The target is an Ig-like domain-containing protein from Pseudomonas.

Target sequence: MMKIRAMAYVLFALTLPMLCTPVQAATWQICRMQLRILDVLKQPYPQLQARIEKVSPASPTVECPEEGTTMTFTPETPDYQSTLPRRQWPRKGQSAQVNYRYLDGVCKGDGNSYACRIKHYPLGGQ

Starting minibinder: GPPGSYTPQERQKLVEYVEANANSPEKREEVLNYLQYLLEKAKTEEDRRFILRPIRFVKSEAAQ

Here is the predicted structure of the unmutated complex.
């Protein structure tokens, strides 16, 4: 009588949390970066090389690159949906703003789940 | 390296404290001093990395 109801609650409770819990979507971690373009690299594929002059973390938890270091990246449109056309790339010596963002999440491969980080380098809308 | 000494609840409370006070010029210096105290007490690299992130955030807010 009570044992049957308690067993049903346990089975239901075990399935309910899995069914009712929303997927905890990772939150974009954003670093606003002011860069100085040092070069346009062509190998192995086109990339910008830049010095990081200023970094403004968007939150107390984001892990941002260090100021004064050099980075390479392929610039993206501000909505980070596509690569910025080469004609629109900043040139050597110019400043650029990049709203560097990353998303920590769970990726799946071969039936397994693993931690992964997705990175984007959208130019700022200036 | 060894696990950090902060529970998830303690981490969340620290982040909330920093967010609530870092945009106030009056309170910002107190927040930074407290974070630097925590950094000095940190015994693991995980704790140091955790504390350094809000420090960098507060300094960035001050530079605006």
């Amino acid at each position: 009588m009570m044992k049957i109801r308690a067993m049903a609650y346990v089975l239901f409770a075990l399935t309910l949390p899995m069914l009712c819990t929303p997927v905890q979507a990772a939150t974009w971690q954003i670093c606003r970066m002011q860069l100085r373009i040092l070069d346009v690299l062509k190998q192995p594929y086109p990339q910008l090389q830049a010095r990081i002059e200023k970094v403004s973390p968007a939150s107390p938890t984001v892990e941002c690159p260090e100021e004064g270091t050099t980075m390479t990246f392929t610039p993206e449109t501000p909505d980070y949906q596509s690569t910025l056309p080469r004609r629109q790339w900043p040139r050597k010596g110019q400043s650029a703003q990049v709203n560097y963002r990353y998303l920590d999440g769970v990726c799946k491969g071969d039936g397994n789940s693993y931690a992964c980080r997705i990175k984007h380098y959208p130019l700022g809308g200036q | 390296g060894p696990p950090g000494s902060y529970t998830p609840q303690e981490r969340q409370k620290l982040v909330e404290y920093v967010e609530a006070n870092a945009n106030s010029p009056e309170k910002r210096e107190e927040v930074l001093n407290y974070l630097q105290y925590l950094l000095e007490k940190a015994k693991t690299e995980e704790d140091r990395r955790f504390i350094l992130r809000p420090i960098r955030f507060v300094k960035s807010e001050a530079a605006q």

All structures and effects described here come from computational prediction of the complex, and none is measured.

## Mutant 1

What does Thr7Ser + Arg56Gln do to the starting binder?

The modelled interface improves, and this mutant becomes the parent, the design on which further substitutions build. In binder helix 3, Arg56 forms a salt bridge with target Glu66 and hydrogen bonds to the backbone of Cys64 and Pro65. The shorter, neutral Gln56 keeps the Pro65 bond and still touches target Pro57 and Cys64, but loses the bridge, the Cys64 bond and contact with Val55. Binder loop position 7 has no steady target contact, so the contacts leave the gain unexplained.

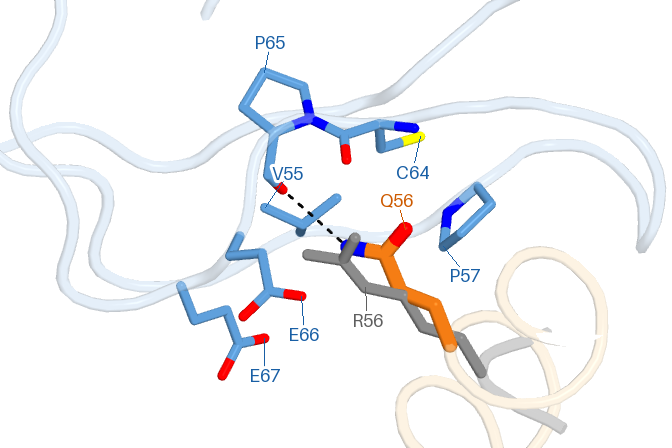
Arg56Gln, with the old side chain gray, the new one orange and target residues, including Pro57, Cys64, Pro65 and Glu66, blue. In every panel, a dashed line is a polar contact in that particular model; the text goes by what most predictions agree on, which may be fewer bonds.

## Mutant 2

How does Arg49His + Gln56Met compare with the parent?

Predicted binding is much weaker, so the parent stays. The mutant cannot be placed reliably on the target. Histidine probably cannot maintain the salt bridge from binder Arg49 to target Glu63, and methionine lacks the amide that lets Gln56 bond to the target backbone. Either loss could be responsible.

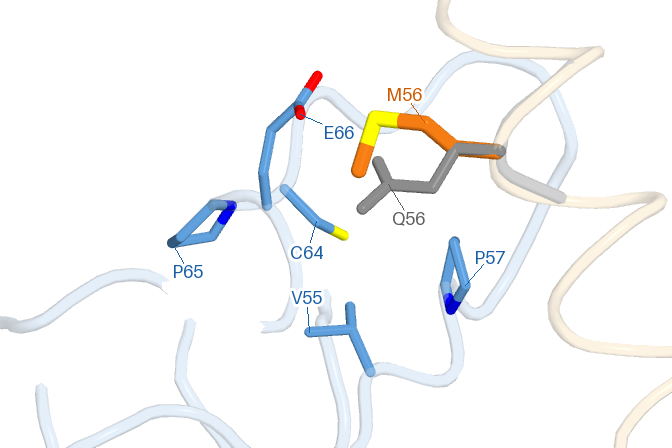
Gln56Met, laid onto the parent's pose, near target Pro57, Cys64 and Pro65.

## Mutant 3

What follows from Pro54Asp + Phe57Trp?

The modelled interface deteriorates sharply, and the pair is dropped. In the parent's helix 3, Pro54 rests against target Pro60, while Phe57 lies across target Pro57, Ser59 and Pro60. A new charge or a larger ring might disturb this fit, but the mutant's placement is too uncertain to tell.

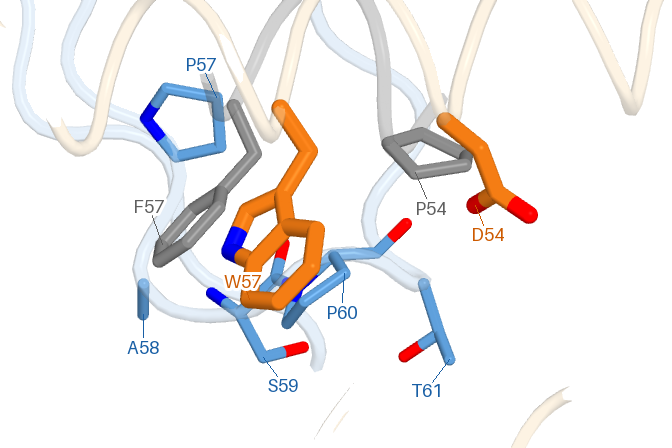
Pro54Asp + Phe57Trp, superimposed on the parent's pose, beside target Pro57 through Thr61.

## Mutant 4

Does Glu19Val + Phe57Asp raise or lower predicted affinity?

Predicted affinity is far lower, with no dependable bound arrangement, and the parent is retained. Glu19, in binder helix 1, touches target Pro60, as does binder Phe57. Replacing an aromatic ring with a small, charged group plausibly suits the target's nonpolar proline rings poorly, though valine may contribute.

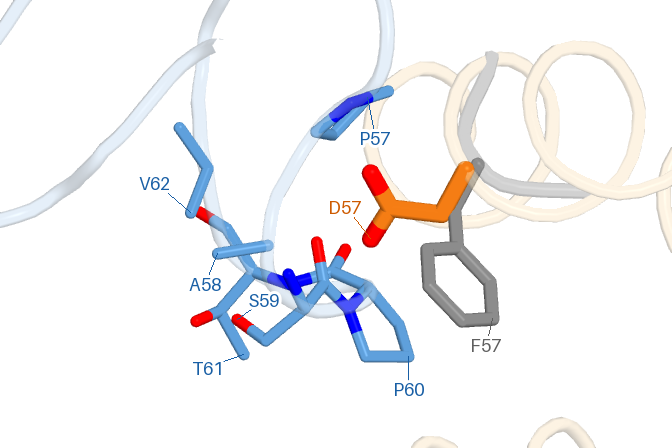
Phe57Asp, laid onto the parent's pose, alongside target Pro57 through Val62.

## Mutant 5

What is the effect of Phe57Trp + Ala63Asn?

Predicted binding is stronger, and both substitutions carry forward. Binder Trp57 covers target Pro57, Ser59 and Pro60 as phenylalanine does, perhaps more fully with its broader ring. Binder position 63 has no steady contact before or after, while binder Ser60 now meets target Ser56. Since tryptophan is tolerated here, Pro54Asp is the likelier problem in mutant 3.

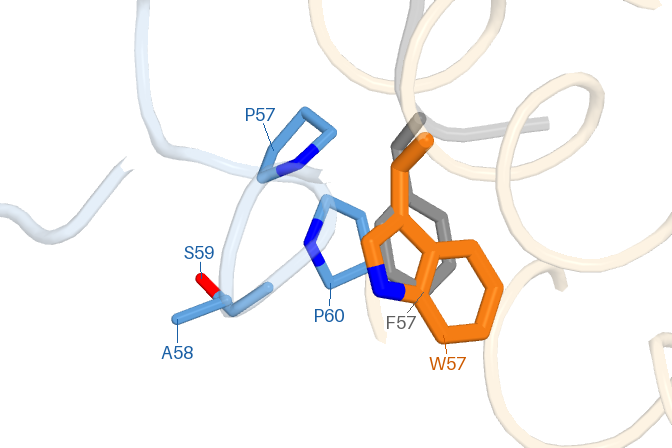
Phe57Trp beside target Pro57, Ala58, Ser59 and Pro60.

## Mutant 6

How does Gly1Gln + Tyr37Ser fare?

The pair is expected to enhance affinity and gives the new parent. Position 1 begins the binder chain and position 37 lies in helix 2. Neither engages the target steadily in either form, so direct contacts do not account for the improvement.

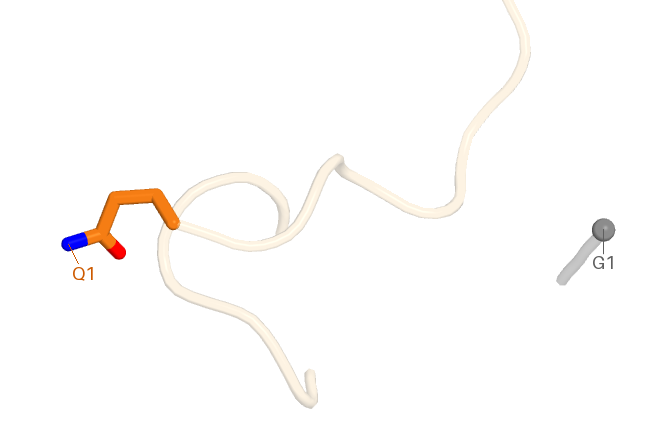
Gly1Gln, with the old binder laid onto the new pose and no target residue close enough to draw.

## Mutant 7

What happens with Asn23Arg + Pro54Met?

Predicted binding is greatly reduced, and neither substitution is kept. Asn23 sits in a binder loop without a steady target partner, whereas binder Pro54 touches target Pro60. The mutant has no trustworthy docked position. Methionine is also nonpolar, so proline's compact shape or its effect on the helix may matter, although Arg23 cannot be excluded.

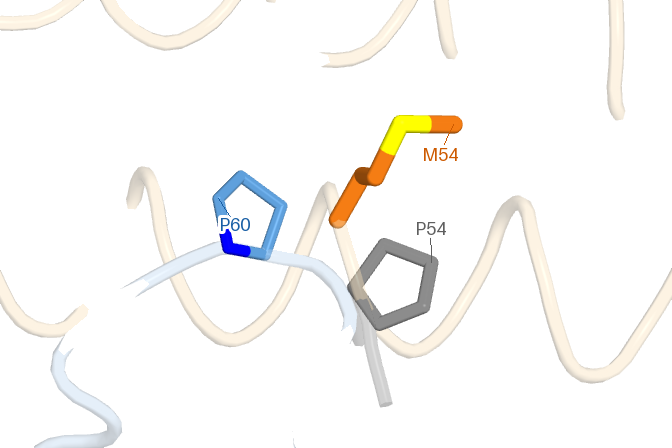
Pro54Met next to target Pro60.

## Mutant 8

Where does Asn33Ala + Arg53Ala leave the design?

Predicted binding is essentially unchanged, and the parent stays. Binder Arg53 lies along target Thr61, Val62 and Glu63, forming a salt bridge with the last; alanine reaches only Thr61. Binder position 33 makes no steady contact either way.

Elsewhere, binder Arg49 settles against target Glu63 and binder Gln56 gains a hydrogen bond to the Cys64 backbone, while binder Val18 and Gln56 lose touch with target Pro60 and Pro57, respectively. The gains may offset the losses, and the Arg53 bridge appears dispensable here.

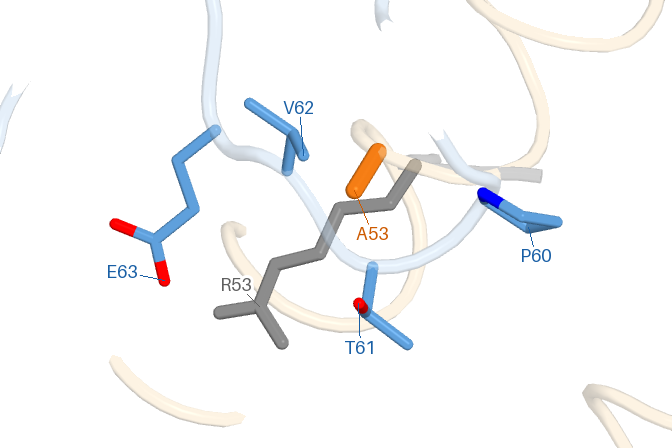
Arg53Ala alongside target Pro60, Thr61, Val62 and Glu63.

## Mutant 9

How does the interface respond to Glu19Ser + Trp57Ser?

The modelled interface deteriorates severely, and the mutant, which finds no convincing fit, is set aside. In the parent, both binder residues touch target Pro60, and Trp57 also covers Pro57 and Ser59. Small, polar serines probably leave these rings exposed. As in mutant 4, positions 19 and 57 change together, so their effects cannot be separated.

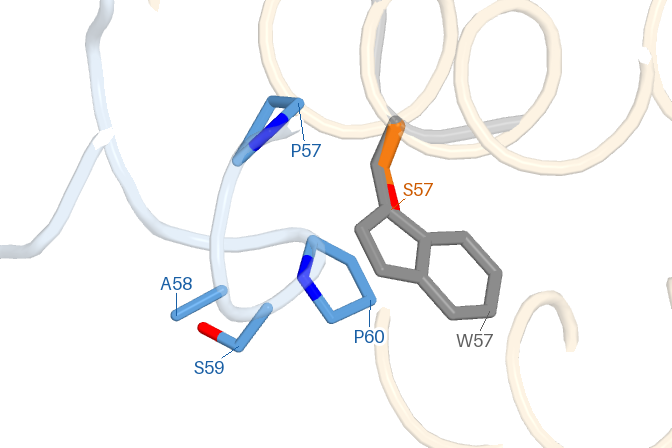
Trp57Ser, overlaid on the parent's pose, with target Pro57 through Pro60.

## Mutant 10

What comes of Val15Ile + Arg49Tyr + Ser60Tyr?

This combination is expected to reduce affinity greatly and is discarded. In the parent, binder Val15 nestles against target Pro60 and Thr61, Arg49 pairs with target Glu63, and Ser60 touches target Ser56. Tyr49 removes a positive charge, and the other substitutions add bulk at existing contacts. With the mutant's placement unresolved, lost attraction and crowding both remain possible.

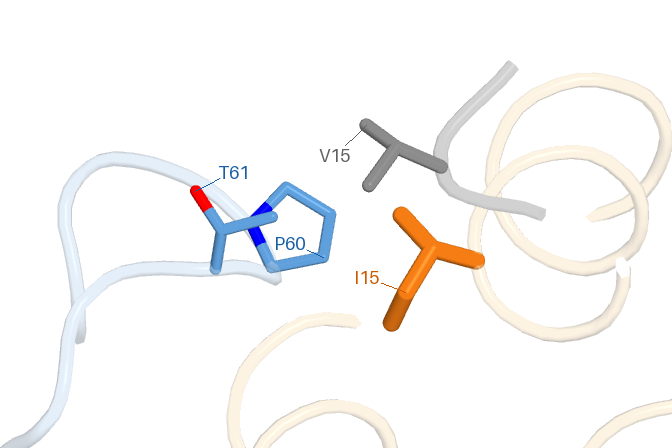
Val15Ile near target Pro60 and Thr61.

## Mutant 11

Is predicted binding stronger or weaker with Gln56Tyr + Ser60Leu?

It is predicted to be far weaker, and the parent stands. Binder Gln56 touches target Pro57 and bonds to the Pro65 backbone, while binder Ser60, a helical turn away, meets target Ser56. No reliable complex emerges, but the larger side chains could sacrifice that bond or crowd the target's strand.

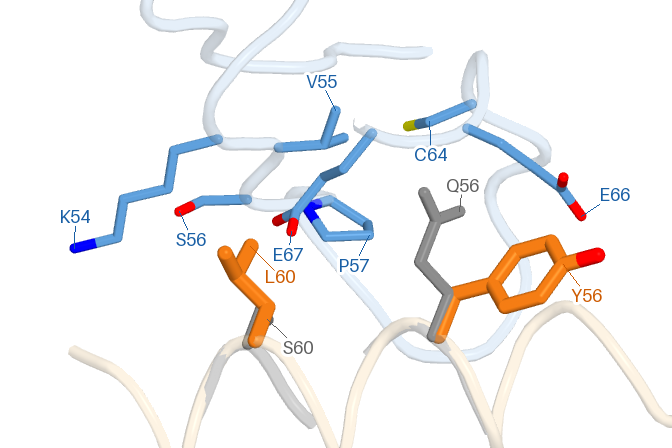
Gln56Tyr + Ser60Leu, laid onto the parent's pose, near target Lys54 through Pro57, Cys64 and Glu66.

## Mutant 12

What does Gln12Glu + Glu19Leu + Leu52Lys do?

Predicted affinity is higher, and all three substitutions enter the parent. Binder Leu19 keeps glutamate's contact with target Pro60 and may be a better partner for that nonpolar ring. Binder Lys52 now grazes the oppositely charged target Glu66, while position 12 still has no steady contact. Binder Arg49 also comes near target Arg117, a possible repulsion. No single substitution can be credited.

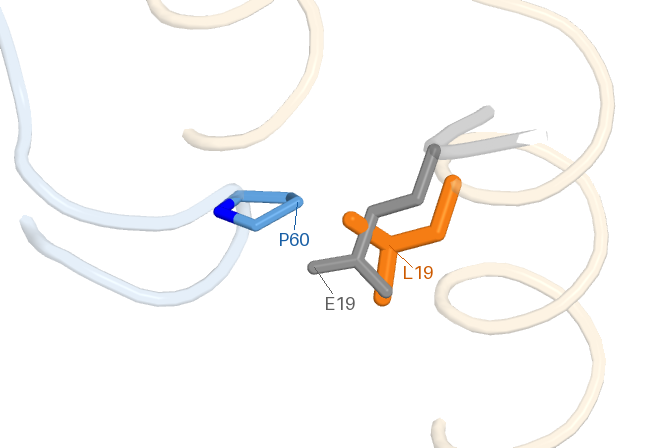
Glu19Leu beside target Pro60.

## Mutant 13

How does Arg49Lys + Gln56Phe perform?

Predicted binding is sharply reduced, so the parent is kept. Although still positive, binder Lys49 loses the salt bridge to target Glu63 and has no steady contact. Binder Phe56 lies against target Val55, Pro57 and Cys64 but gives up the hydrogen bond to Pro65, and binder Ser60 gains contact with Pro57. The added packing apparently fails to make up for the lost polar interactions.

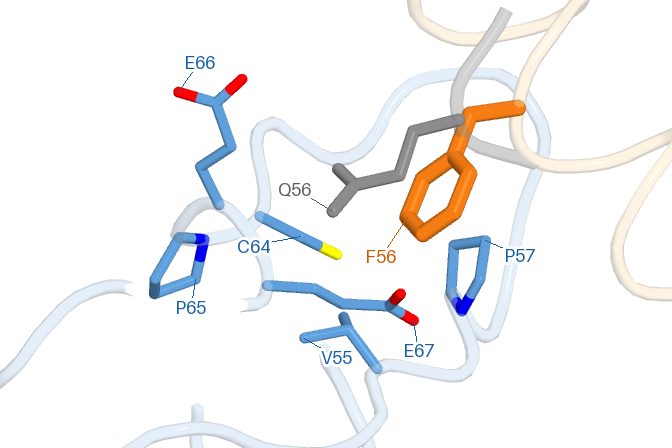
Gln56Phe among target Val55, Pro57, Cys64 and Pro65.

## Mutant 14

What is the outcome of Arg53Leu + Gln56Met?

Predicted affinity is much lower, the binding geometry becomes uncertain, and the pair is rejected. In this parent, binder Arg53 bonds to the backbone of target Thr61 and pairs with Glu63, while binder Gln56 bonds to the Pro65 backbone. Neither new side chain can do the same. Alanine's tolerance at 53 and the shared methionine in mutant 2 cast suspicion on Gln56Met, without isolating it.

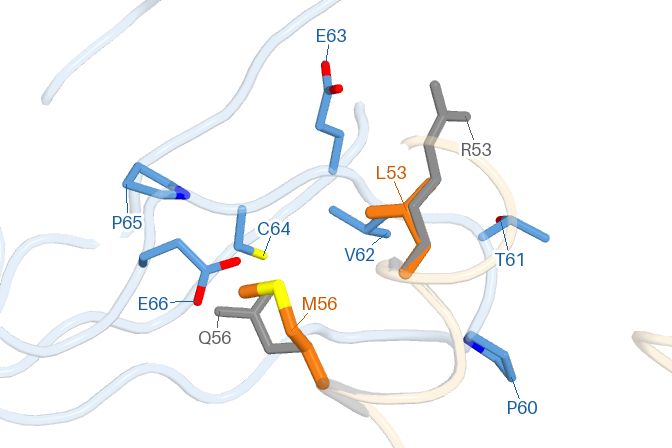
Arg53Leu + Gln56Met, superimposed on the parent's pose, along target Pro60 through Glu66.

## Mutant 15

What happens when Leu19Glu + Gln56Arg + Trp57Phe restores three starting residues?

The modelled interface deteriorates greatly, and the parent remains. Binder Arg56 regains its salt bridge to target Glu66 and its bond to the Cys64 backbone. Binder Glu19 still touches target Pro60, and Phe57 spans target Pro57 through Pro60. Elsewhere, binder Arg53 loses its packing against target Glu63, and Arg49 is no longer near target Arg117. These contacts do not explain so large a drop, but it agrees with the gains in mutants 1, 5 and 12.

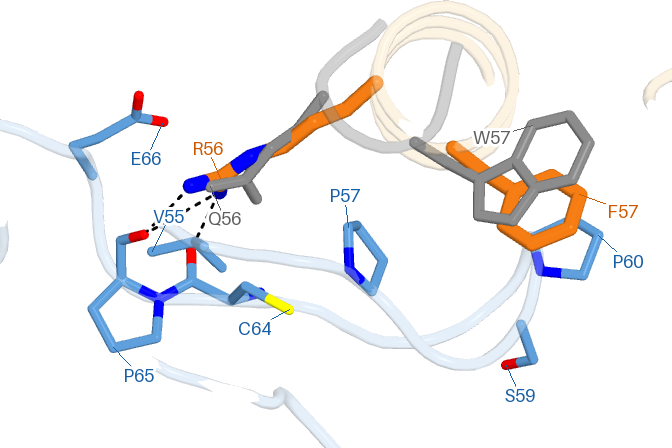
Gln56Arg + Trp57Phe with target Pro57, Pro60, Cys64, Pro65 and Glu66.

## Mutant 16

How does Gln36Asn + Pro54Ala affect the design?

Predicted binding is far weaker, with no credible docking, and the substitutions are not adopted. Gln36, in binder helix 2, has no steady target contact, and binder Pro54 only brushes target Pro60 in this parent. So light a contact hardly explains the loss. Proline restricts the backbone and may shape helix 3 so that its neighbors meet the target.

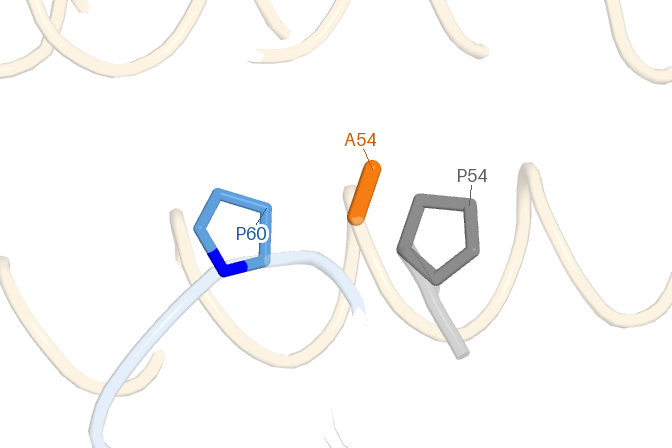
Pro54Ala near target Pro60.

## What this target wants

The best design is mutant 12, with predicted binding far stronger than at the start. It carries Gly1Gln + Thr7Ser + Gln12Glu + Glu19Leu + Tyr37Ser + Leu52Lys + Arg56Gln + Phe57Trp + Ala63Asn.

Final sequence: QPPGSYSPQEREKLVEYVLANANSPEKREEVLNYLQSLLEKAKTEEDRRFIKRPIQWVKSEANQ

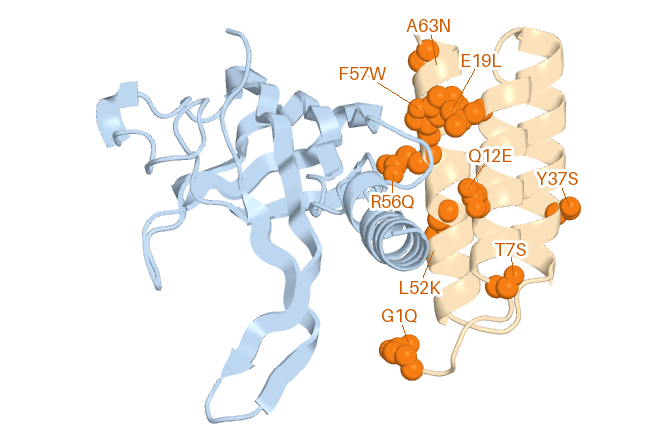
The final complex, with the target pale blue, the binder pale orange and side chains that differ from the start as orange spheres.

The predictions favor a nonpolar cradle for the target loop around Pro60: Val15, Val18 and Leu19 from binder helix 1, and a broad aromatic residue such as Trp57 from helix 3, which also covers target Pro57. Beside it, they favor binder Arg49 pairing with target Glu63, Gln56 bonding to the backbone of target Pro65, and proline at binder position 54. Binder Arg53 also engages the loop but seems less essential.

The changes to avoid are those seen in mutants with much weaker predicted binding: small polar or charged residues at binder position 57, methionine or aromatic residues at 56, and replacement of Arg49 or Pro54. Because every mutant combines substitutions, each of these preferences remains an inference.